Student: What is the target, and where is its site?

Tutor: It is a DUF465 domain-containing protein from Azospirillum, possibly a single domain of it. The site lies mostly on helices, with a short loop between them.

Student: Here is the target: MTDMLSKSDQTELEALKARLEAALAGGDDVLTEAEIDRLGELRARERARILAIAQQRQQREAVRGVDRIKLALQRAQRRA

And here is the starting antibody Fv: VH: QVQLQESGPGLVAPSQSLSITCTVSGFSLRYYFMNWVRQPPGKGLEWLGMIFGKSEISYNSALKSRLSISKDNSKSQVFLKMNSLHTDDTARYYCARSSFIDDAYWGQGTTLTVSS VL: DIVLTQSPASLSASVGETVTITCRASGNIARFLAWYQQKQGKSPQLLVYYASRLADGVPSRFSGSGSGTQYSLKINSLQPDDFGSYYCQHDLQNTLTFGGGTKLEIK

In silico complex, binder last:
Amino acid sequence: MTDMLSKSDQTELEALKARLEAALAGGDDVLTEAEIDRLGELRARERARILAIAQQRQQREAVRGVDRIKLALQRAQRRA
Amino acid sequence: QVQLQESGPGLVAPSQSLSITCTVSGFSLRYYFMNWVRQPPGKGLEWLGMIFGKSEISYNSALKSRLSISKDNSKSQVFLKMNSLHTDDTARYYCARSSFIDDAYWGQGTTLTVSS
Amino acid sequence: DIVLTQSPASLSASVGETVTITCRASGNIARFLAWYQQKQGKSPQLLVYYASRLADGVPSRFSGSGSGTQYSLKINSLQPDDFGSYYCQHDLQNTLTFGGGTKLEIK
């Protein structure tokens, strides 16, 4: 599993992406083989981080929903 | 103009190996994700693997033990090798370019038949 | 591993109708989902990426939507040229997965 992206990695990713875009647009900048490989690695980490955050948020929402249902059922039972 | 052309053997016997070459023009392989995808007759698309740069290579986990992807940037070529073929490997094989900007270009594909 | 389940597997519709094709992911994919169209005998072509963004040159009668685990492709006012197969696709850590496909046939 690819490690998640740190803040310093995010900055590096955006810098490399900007250089890649400039190179594709006909600019003078040329990425090295190591920088191209690093870019691929950082993209995978970015995707992993985004998915992990979304999954964590979904889990918290599901837990909150169950808690509300339990409270409603407990209140209904006490009134009977 | 962006072009991708697959070429392969057409017909191969079971247990042998497949080698397919994707030759590209109109762009530099250095800056793009290159994918291999296959489609058995009348069936859906199955991703096989991807290469980006020298060392960023990913494979379909179910097929990883039989697959090898490589490229030669100076020849504008991407290579797919698959070992230990059997009749279920009969399919059209595509190469496809993708990028960080989410564009996608596909070759027309080349048909492989695995038959005795 | 994420599994993408498309429904329906096949669909018949008339020119001018509106259809919706769905793709369900086995886990949250955070809108990293694309839609491809494949006409008979042709290579796949990208229609939608990031769940709802149209690829260049794709008519506005196509639209994608969804989040989390549920995604849809809607085709308004079907044209004769829209018949073929449709695939959803997800990528994770530079690993791609396709759905099983939906065949859209003329009624």
């Amino acid at each position: 599993m690819t490690d998640m992206l740190s803040k310093s990695d995010q900055t590096e990713l955006e810098a490399l992406k900007a250089r890649l875009e400039a190179a594709l647009a006909g600019g003078d900048d040329v990425l090295t083989e190591a920088e191209i490989d690093r870019l691929g690695e950082l993209r995978a980490r970015e995707r992993a981080r985004i998915l992990a955050i979304a999954q964590q948020r979904q889990q918290r929402e599901a837990v909150r929903g169950v808690d509300r249902i339990k409270l409603a059922l407990q209140r209904a039972q006490r009134r009977a | 103009q962006v072009q991708l052309q697959e070429s392969g053997p057409g017909l191969v016997a079971p247990s042998q190996s497949l080698s397919i070459t994707c030759t590209v023009s109109g762009f530099s392989l250095r800056y793009y994700f290159m994918n291999w995808v296959r489609q058995p007759p009348g069936k859906g698309l199955e991703w096989l693997g991807m290469i980006f740069g020298k060392s960023e290579i990913s494979y379909n986990s179910a097929l990883k033990s039989r697959l090898s992807i490589s490229k030669d940037n100076s020849k504008s070529q991407v290579f797919l090798k698959m070992n230990s073929l059997h009749t279920d490997d009969t399919a059209r094989y595509y190469c496809a370019r993708s990028s960080f900007i989410d564009d996608a270009y596909w070759g027309q594909g080349t048909t492989l038949t695995v038959s005795s | 591993d994420i599994v993408l389940t498309q429904s329906p597997a096949s669909l018949s519709a008339s020119v001018g109708e509106t259809v919706t094709i769905t793709c369900r992911a086995s886990g949250n994919i955070a809108r990293f989902l694309a839609w491809y169209q494949q006409k008979q005998g042709k290579s796949p072509q990208l229609l939608v990426y990031y769940a709802s963004r149209l690829a260049d040159g794709v008519p506005s009668r196509f639209s994608g939507s969804g989040s989390g685990t549920q995604y849809s492709l809607k085709i308004n006012s079907l044209q004769p040229d829209d018949f073929g197969s449709y695939y959803c696709q997800h990528d994770l850590q530079n690993t791609l997965t396709f759905g099983g496909g939906t065949k859209l046939e003329i009624k």

Tutor: Numbering runs sequentially along each chain, and residues not marked heavy or light are the target's. Every structure and binding effect here comes from computation rather than measurement.

Student: The first step puts glycine in place of heavy Phe52 and leucine in place of heavy Ser55, both in CDR-H2. What do the originals touch?

Tutor: The starting design cannot be placed reliably, so their partners are unknown. The pair is predicted to be harmful and is dropped. The pose stays uncertain, leaving the cause unclear.

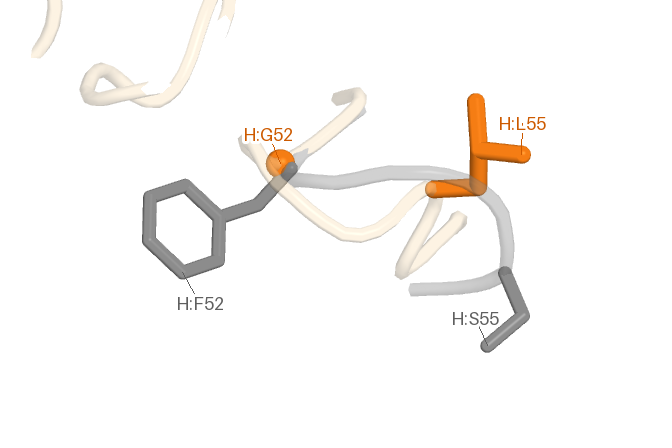
Glycine at heavy 52 and leucine at heavy 55, with the old binder overlaid on the new pose and no target residue near enough to draw; close-ups show old side chains gray, new ones orange and target residues blue. Only one of the repeated predictions is pictured each time, with dashes for its possible hydrogen bonds; some don't hold up in repeat predictions, and the text doesn't count them.

Student: What about alanine in place of heavy Arg30, in CDR-H1?

Tutor: Its partners are also unknown. The substitution is predicted to be neutral, with no settled pose to interpret. The baseline, our best design so far, stays.

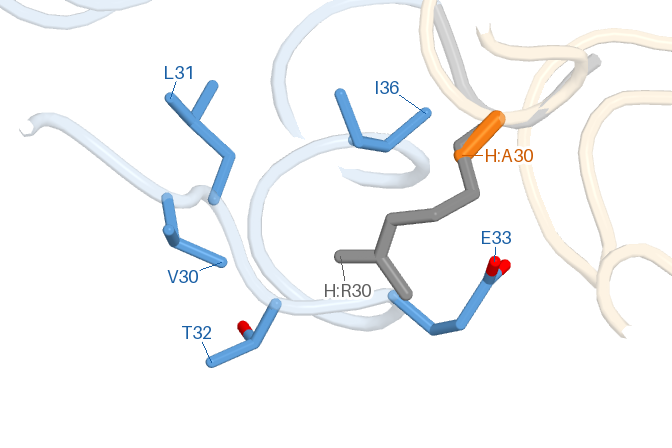
Alanine at heavy 30, with target Val30, Leu31, Glu33 and Ile36.

Student: And valine in place of light Gln93, in CDR-L3?

Tutor: The glutamine has no dependable contacts. Valine is predicted to be harmless, but the pose remains unresolved and it is not kept.

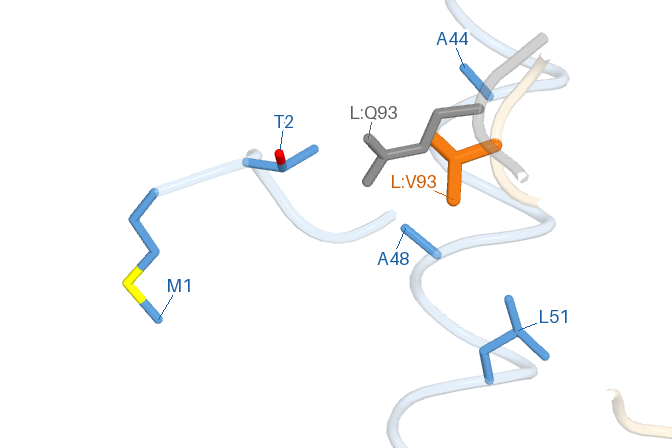
Valine at light 93, with target Ala44, Ala48 and Leu51.

Student: Next door, methionine in place of light Leu92?

Tutor: The leucine's contacts are equally uncertain. The prediction is neutral. Methionine rests against Leu51, a reasonable hydrophobic match, but earns no place in the baseline.

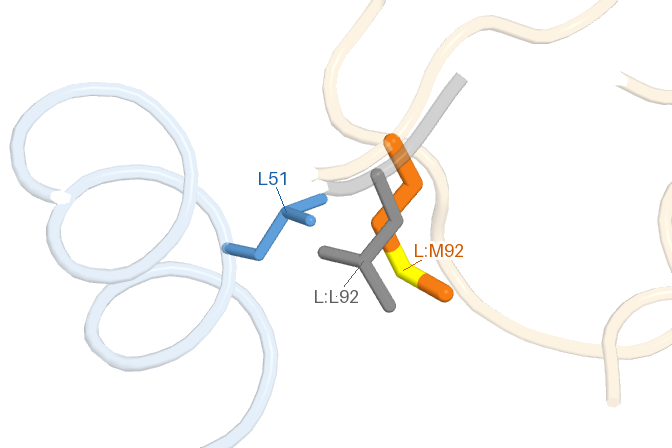
Methionine at light 92, with target Leu51.

Student: Threonine in place of light Gln93?

Tutor: Again starting from an unplaced glutamine, this is predicted to be harmless. It yields no trustworthy pose and is set aside.

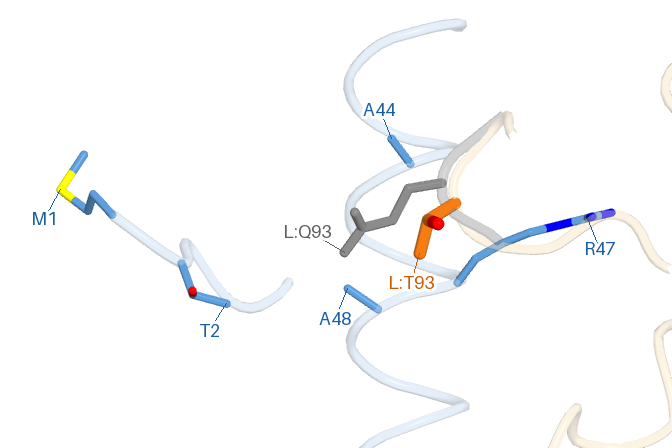
Threonine at light 93, with target Ala44, Arg47 and Ala48.

Student: Proline in place of light Gln93?

Tutor: The glutamine still has no known partner. Proline is predicted to be helpful and joins the baseline. It nestles against Ala44, Arg47 and Ala48. Since valine and threonine bring no gain, its ring may matter by restraining the loop against this helix.

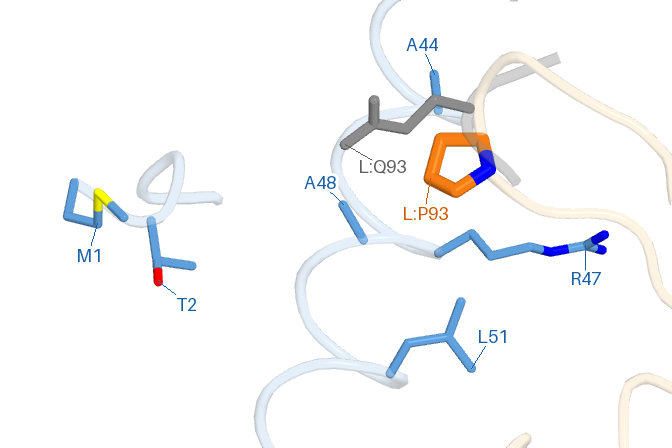
Proline at light 93, with target Ala44, Arg47, Ala48 and Leu51.

Student: Now glutamine in place of heavy Tyr31, with threonine in place of light Ile29?

Tutor: Heavy Tyr31 lies against Leu20, Leu24 and Ile36, while light Ile29 only grazes Leu51. Together the substitutions are predicted to be harmful, and both are discarded. The pose becomes unreliable. Glutamine probably suits that hydrophobic patch poorly, though either substitution could be responsible.

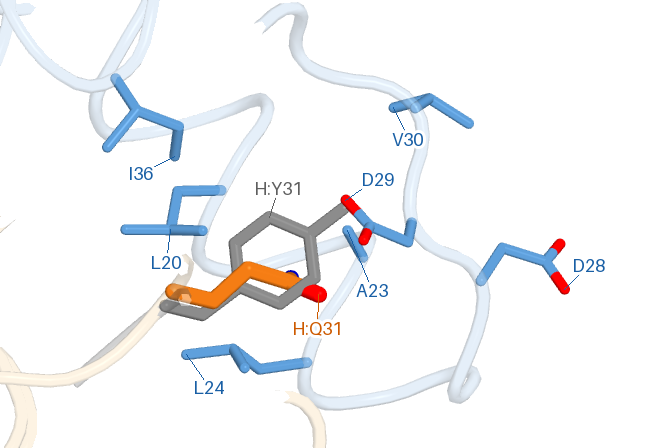
Glutamine at heavy 31, with target Leu20, Ala23, Leu24 and Ile36.

Student: Aspartate in place of heavy Arg30, and histidine in place of heavy Tyr31?

Tutor: Heavy Arg30 now forms a salt bridge with Glu33, hydrogen-bonds to the Leu31 backbone and touches Ile36. Heavy Tyr31 covers the hydrophobic patch. This step is predicted to be very harmful, and the baseline stands. No clear pose survives. Aspartate may repel Glu33, and histidine may cover the leucines less well, but their effects cannot be separated.

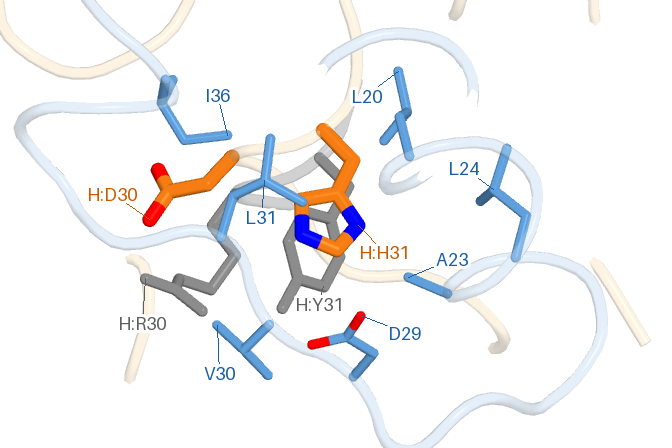
Aspartate at heavy 30 and histidine at heavy 31, with target Leu20, Leu24, Leu31 and Ile36.

Student: Tyrosine in place of heavy Phe33?

Tutor: The phenylalanine leans on Arg43. The substitution comes out as harmless in the prediction and is not adopted. Tyrosine keeps that contact and adds a hydrogen bond to Arg43, while heavy Tyr31 reaches Ala23. Perhaps the new bond merely replaces one to water.

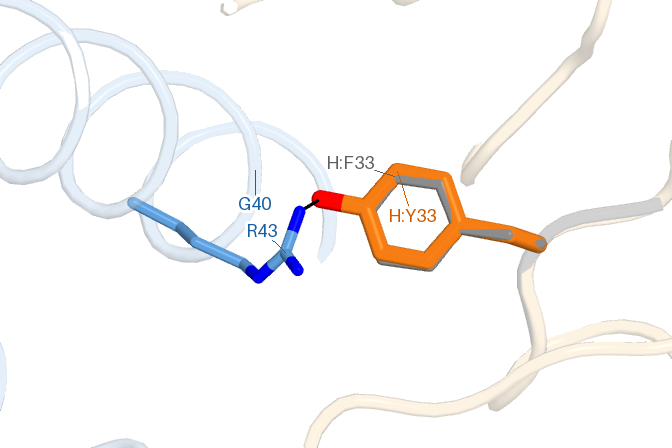
Tyrosine at heavy 33, with target Gly40 and Arg43.

Student: Asparagine in place of heavy Ser55, with aspartate in place of light Phe32?

Tutor: Heavy Ser55 hydrogen-bonds to Asp37, and light Phe32, in CDR-L1, contacts Arg47, Ile50 and Leu51. The predicted effect is neutral, so neither is kept. Asparagine touches Asp37, keeps the hydrogen bond and adds one involving backbone. Aspartate trades the ring's contacts for a salt bridge to Arg47. Light Asp91 also meets Arg47, while light His90 leaves Leu51. Polar gains may offset lost hydrophobic contact.

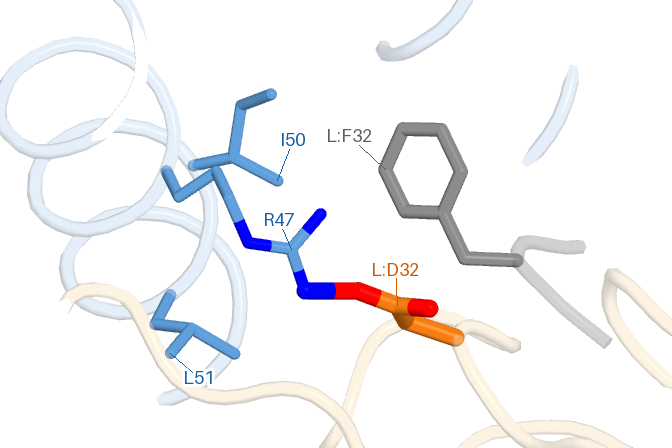
Aspartate at light 32, with target Arg47, Ile50 and Leu51.

Student: Tyrosine in place of heavy Lys54?

Tutor: The lysine has a backbone hydrogen bond with Asp37. Tyrosine is predicted to be harmless, and the baseline is unchanged. That bond persists, plausibly because it does not depend on this side chain, and a new contact with Glu33 brings no evident benefit.

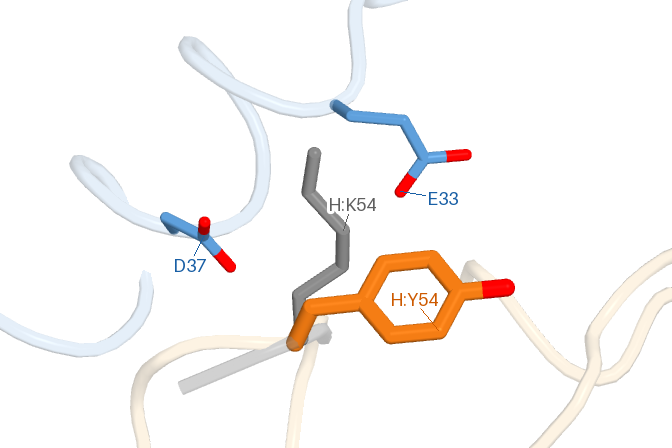
Tyrosine at heavy 54, with target Glu33 and Asp37.

Student: Arginine in place of heavy Lys54, and threonine in place of heavy Ser55?

Tutor: Both originals hydrogen-bond with Asp37. This pair is predicted to be very helpful and becomes the baseline. Arginine retains the backbone bond, lies against Glu33 and Asp37, and forms a salt bridge with Asp37. Threonine touches Asp37 without the serine's hydrogen bond.

The light chain shifts too: light Asn28 gains a backbone hydrogen bond with Gln55, and light Leu92 meets Arg47 and Leu51. Light Phe32 and light His90 lose Leu51, and light Pro93 loses Ala44. Arginine's broad charged tip may suit this acidic patch better than lysine's, but neither substitution can be credited alone.

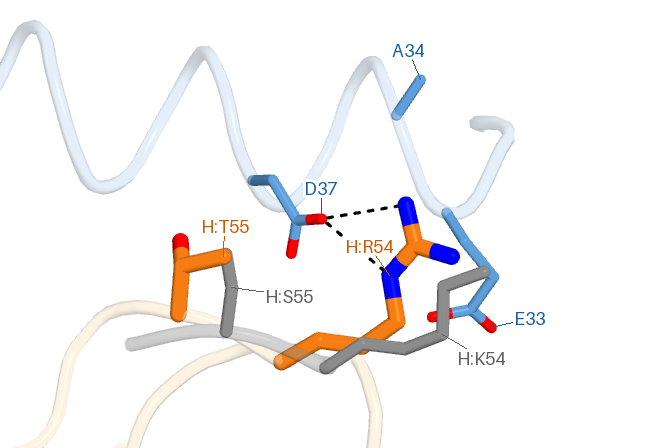
Arginine at heavy 54 and threonine at heavy 55, with target Glu33, Ala34 and Asp37.

Student: Tryptophan in place of heavy Arg30?

Tutor: The arginine still engages Leu31, Glu33 and Ile36. Tryptophan is predicted to be very harmful and is rejected. It merely rests on Glu33, although heavy Arg54 picks up a salt bridge there. Losing arginine's charge and backbone bond is the likely cost, perhaps along with added bulk. Alanine's earlier neutrality may reflect a design with no settled pose to lose.

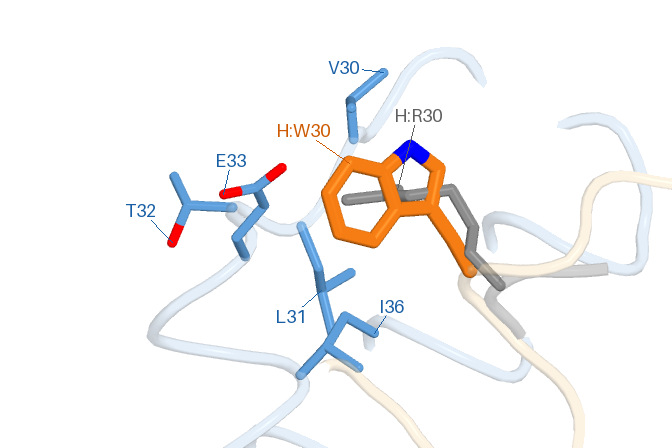
Tryptophan at heavy 30, with target Leu31, Glu33 and Ile36.

Student: Histidine in place of light Phe32?

Tutor: At this point the ring touches Arg47 and Ile50. The prediction finds histidine helpful, and it is carried forward. It contacts only Ile50, so the contacts do not explain the gain.

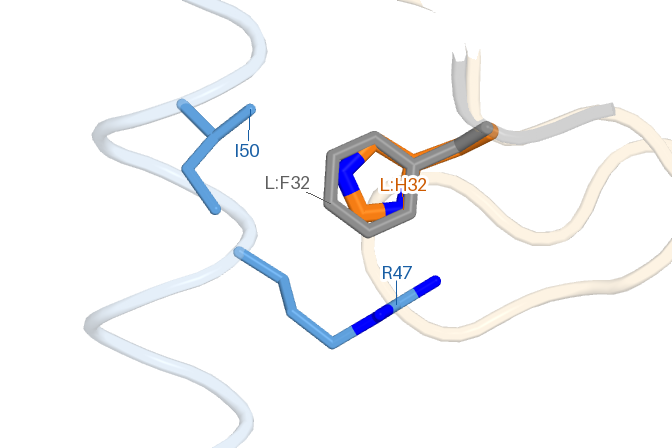
Histidine at light 32, with target Arg47 and Ile50.

Student: Phenylalanine in place of heavy Tyr31, and arginine in place of heavy Glu56?

Tutor: Heavy Tyr31 sits on Leu20, Leu24 and Ile36, and heavy Glu56 on Gly40 and Glu41. The combination is predicted to be neutral and is left out. Phenylalanine covers the same patch, suggesting the hydroxyl is dispensable. Arginine touches Gly40, hydrogen-bonds to its backbone and forms a salt bridge with Glu41. Light Asn94 bonds to the Ala44 backbone, but heavy Phe52 loses Leu39 and light Leu92 loses Leu51. These shifts may cancel.

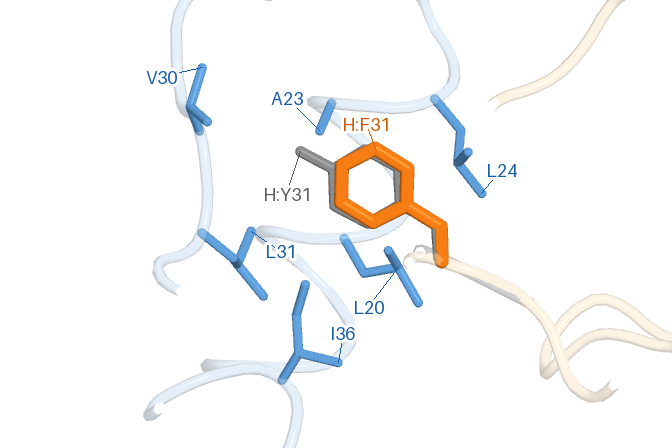
Phenylalanine at heavy 31, with target Leu20, Leu24 and Ile36.

Student: Which design is best overall?

Tutor: The one with heavy Arg54, heavy Thr55, light His32 and light Pro93. It is predicted to be far better than the start, with moderate confidence in its interface: VH: QVQLQESGPGLVAPSQSLSITCTVSGFSLRYYFMNWVRQPPGKGLEWLGMIFGRTEISYNSALKSRLSISKDNSKSQVFLKMNSLHTDDTARYYCARSSFIDDAYWGQGTTLTVSS VL: DIVLTQSPASLSASVGETVTITCRASGNIARHLAWYQQKQGKSPQLLVYYASRLADGVPSRFSGSGSGTQYSLKINSLQPDDFGSYYCQHDLPNTLTFGGGTKLEIK

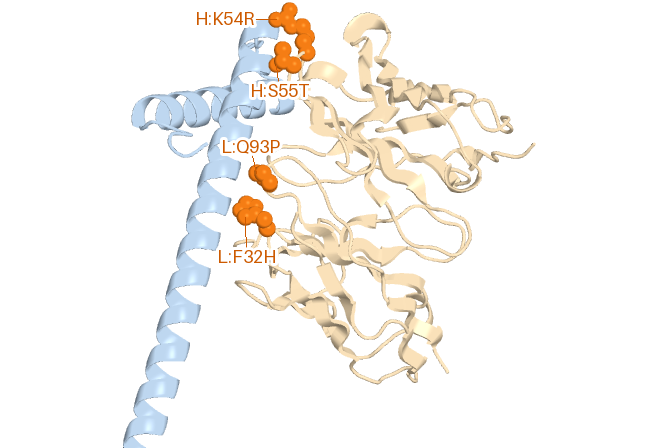
The final complex, with the target pale blue, the binder pale orange and side chains that differ from the start as orange spheres.

Student: So what does this target want?

Tutor: The predictions favor arginines at heavy 30 and 54, facing Glu33 and Asp37, the latter alongside heavy Thr55. They favor a large aromatic ring at heavy 31 over Leu20, Leu24 and Ile36. In the final model, heavy Phe52 and heavy Phe100 add hydrophobic contact around Leu39, and heavy Phe33 and heavy Phe100 meet Arg43.

On the light chain, they favor Pro93 against Arg47 and Leu51, and His32 beside Ile50, with light Asp91 pairing with Arg47 and light Leu92 covering Ile50 and Leu51.

They argue against tryptophan at heavy 30. More tentatively, since these come from paired substitutions, avoid aspartate there, glutamine or histidine at heavy 31, and glycine at heavy 52. An extra hydrogen bond or salt bridge does not guarantee better predicted binding.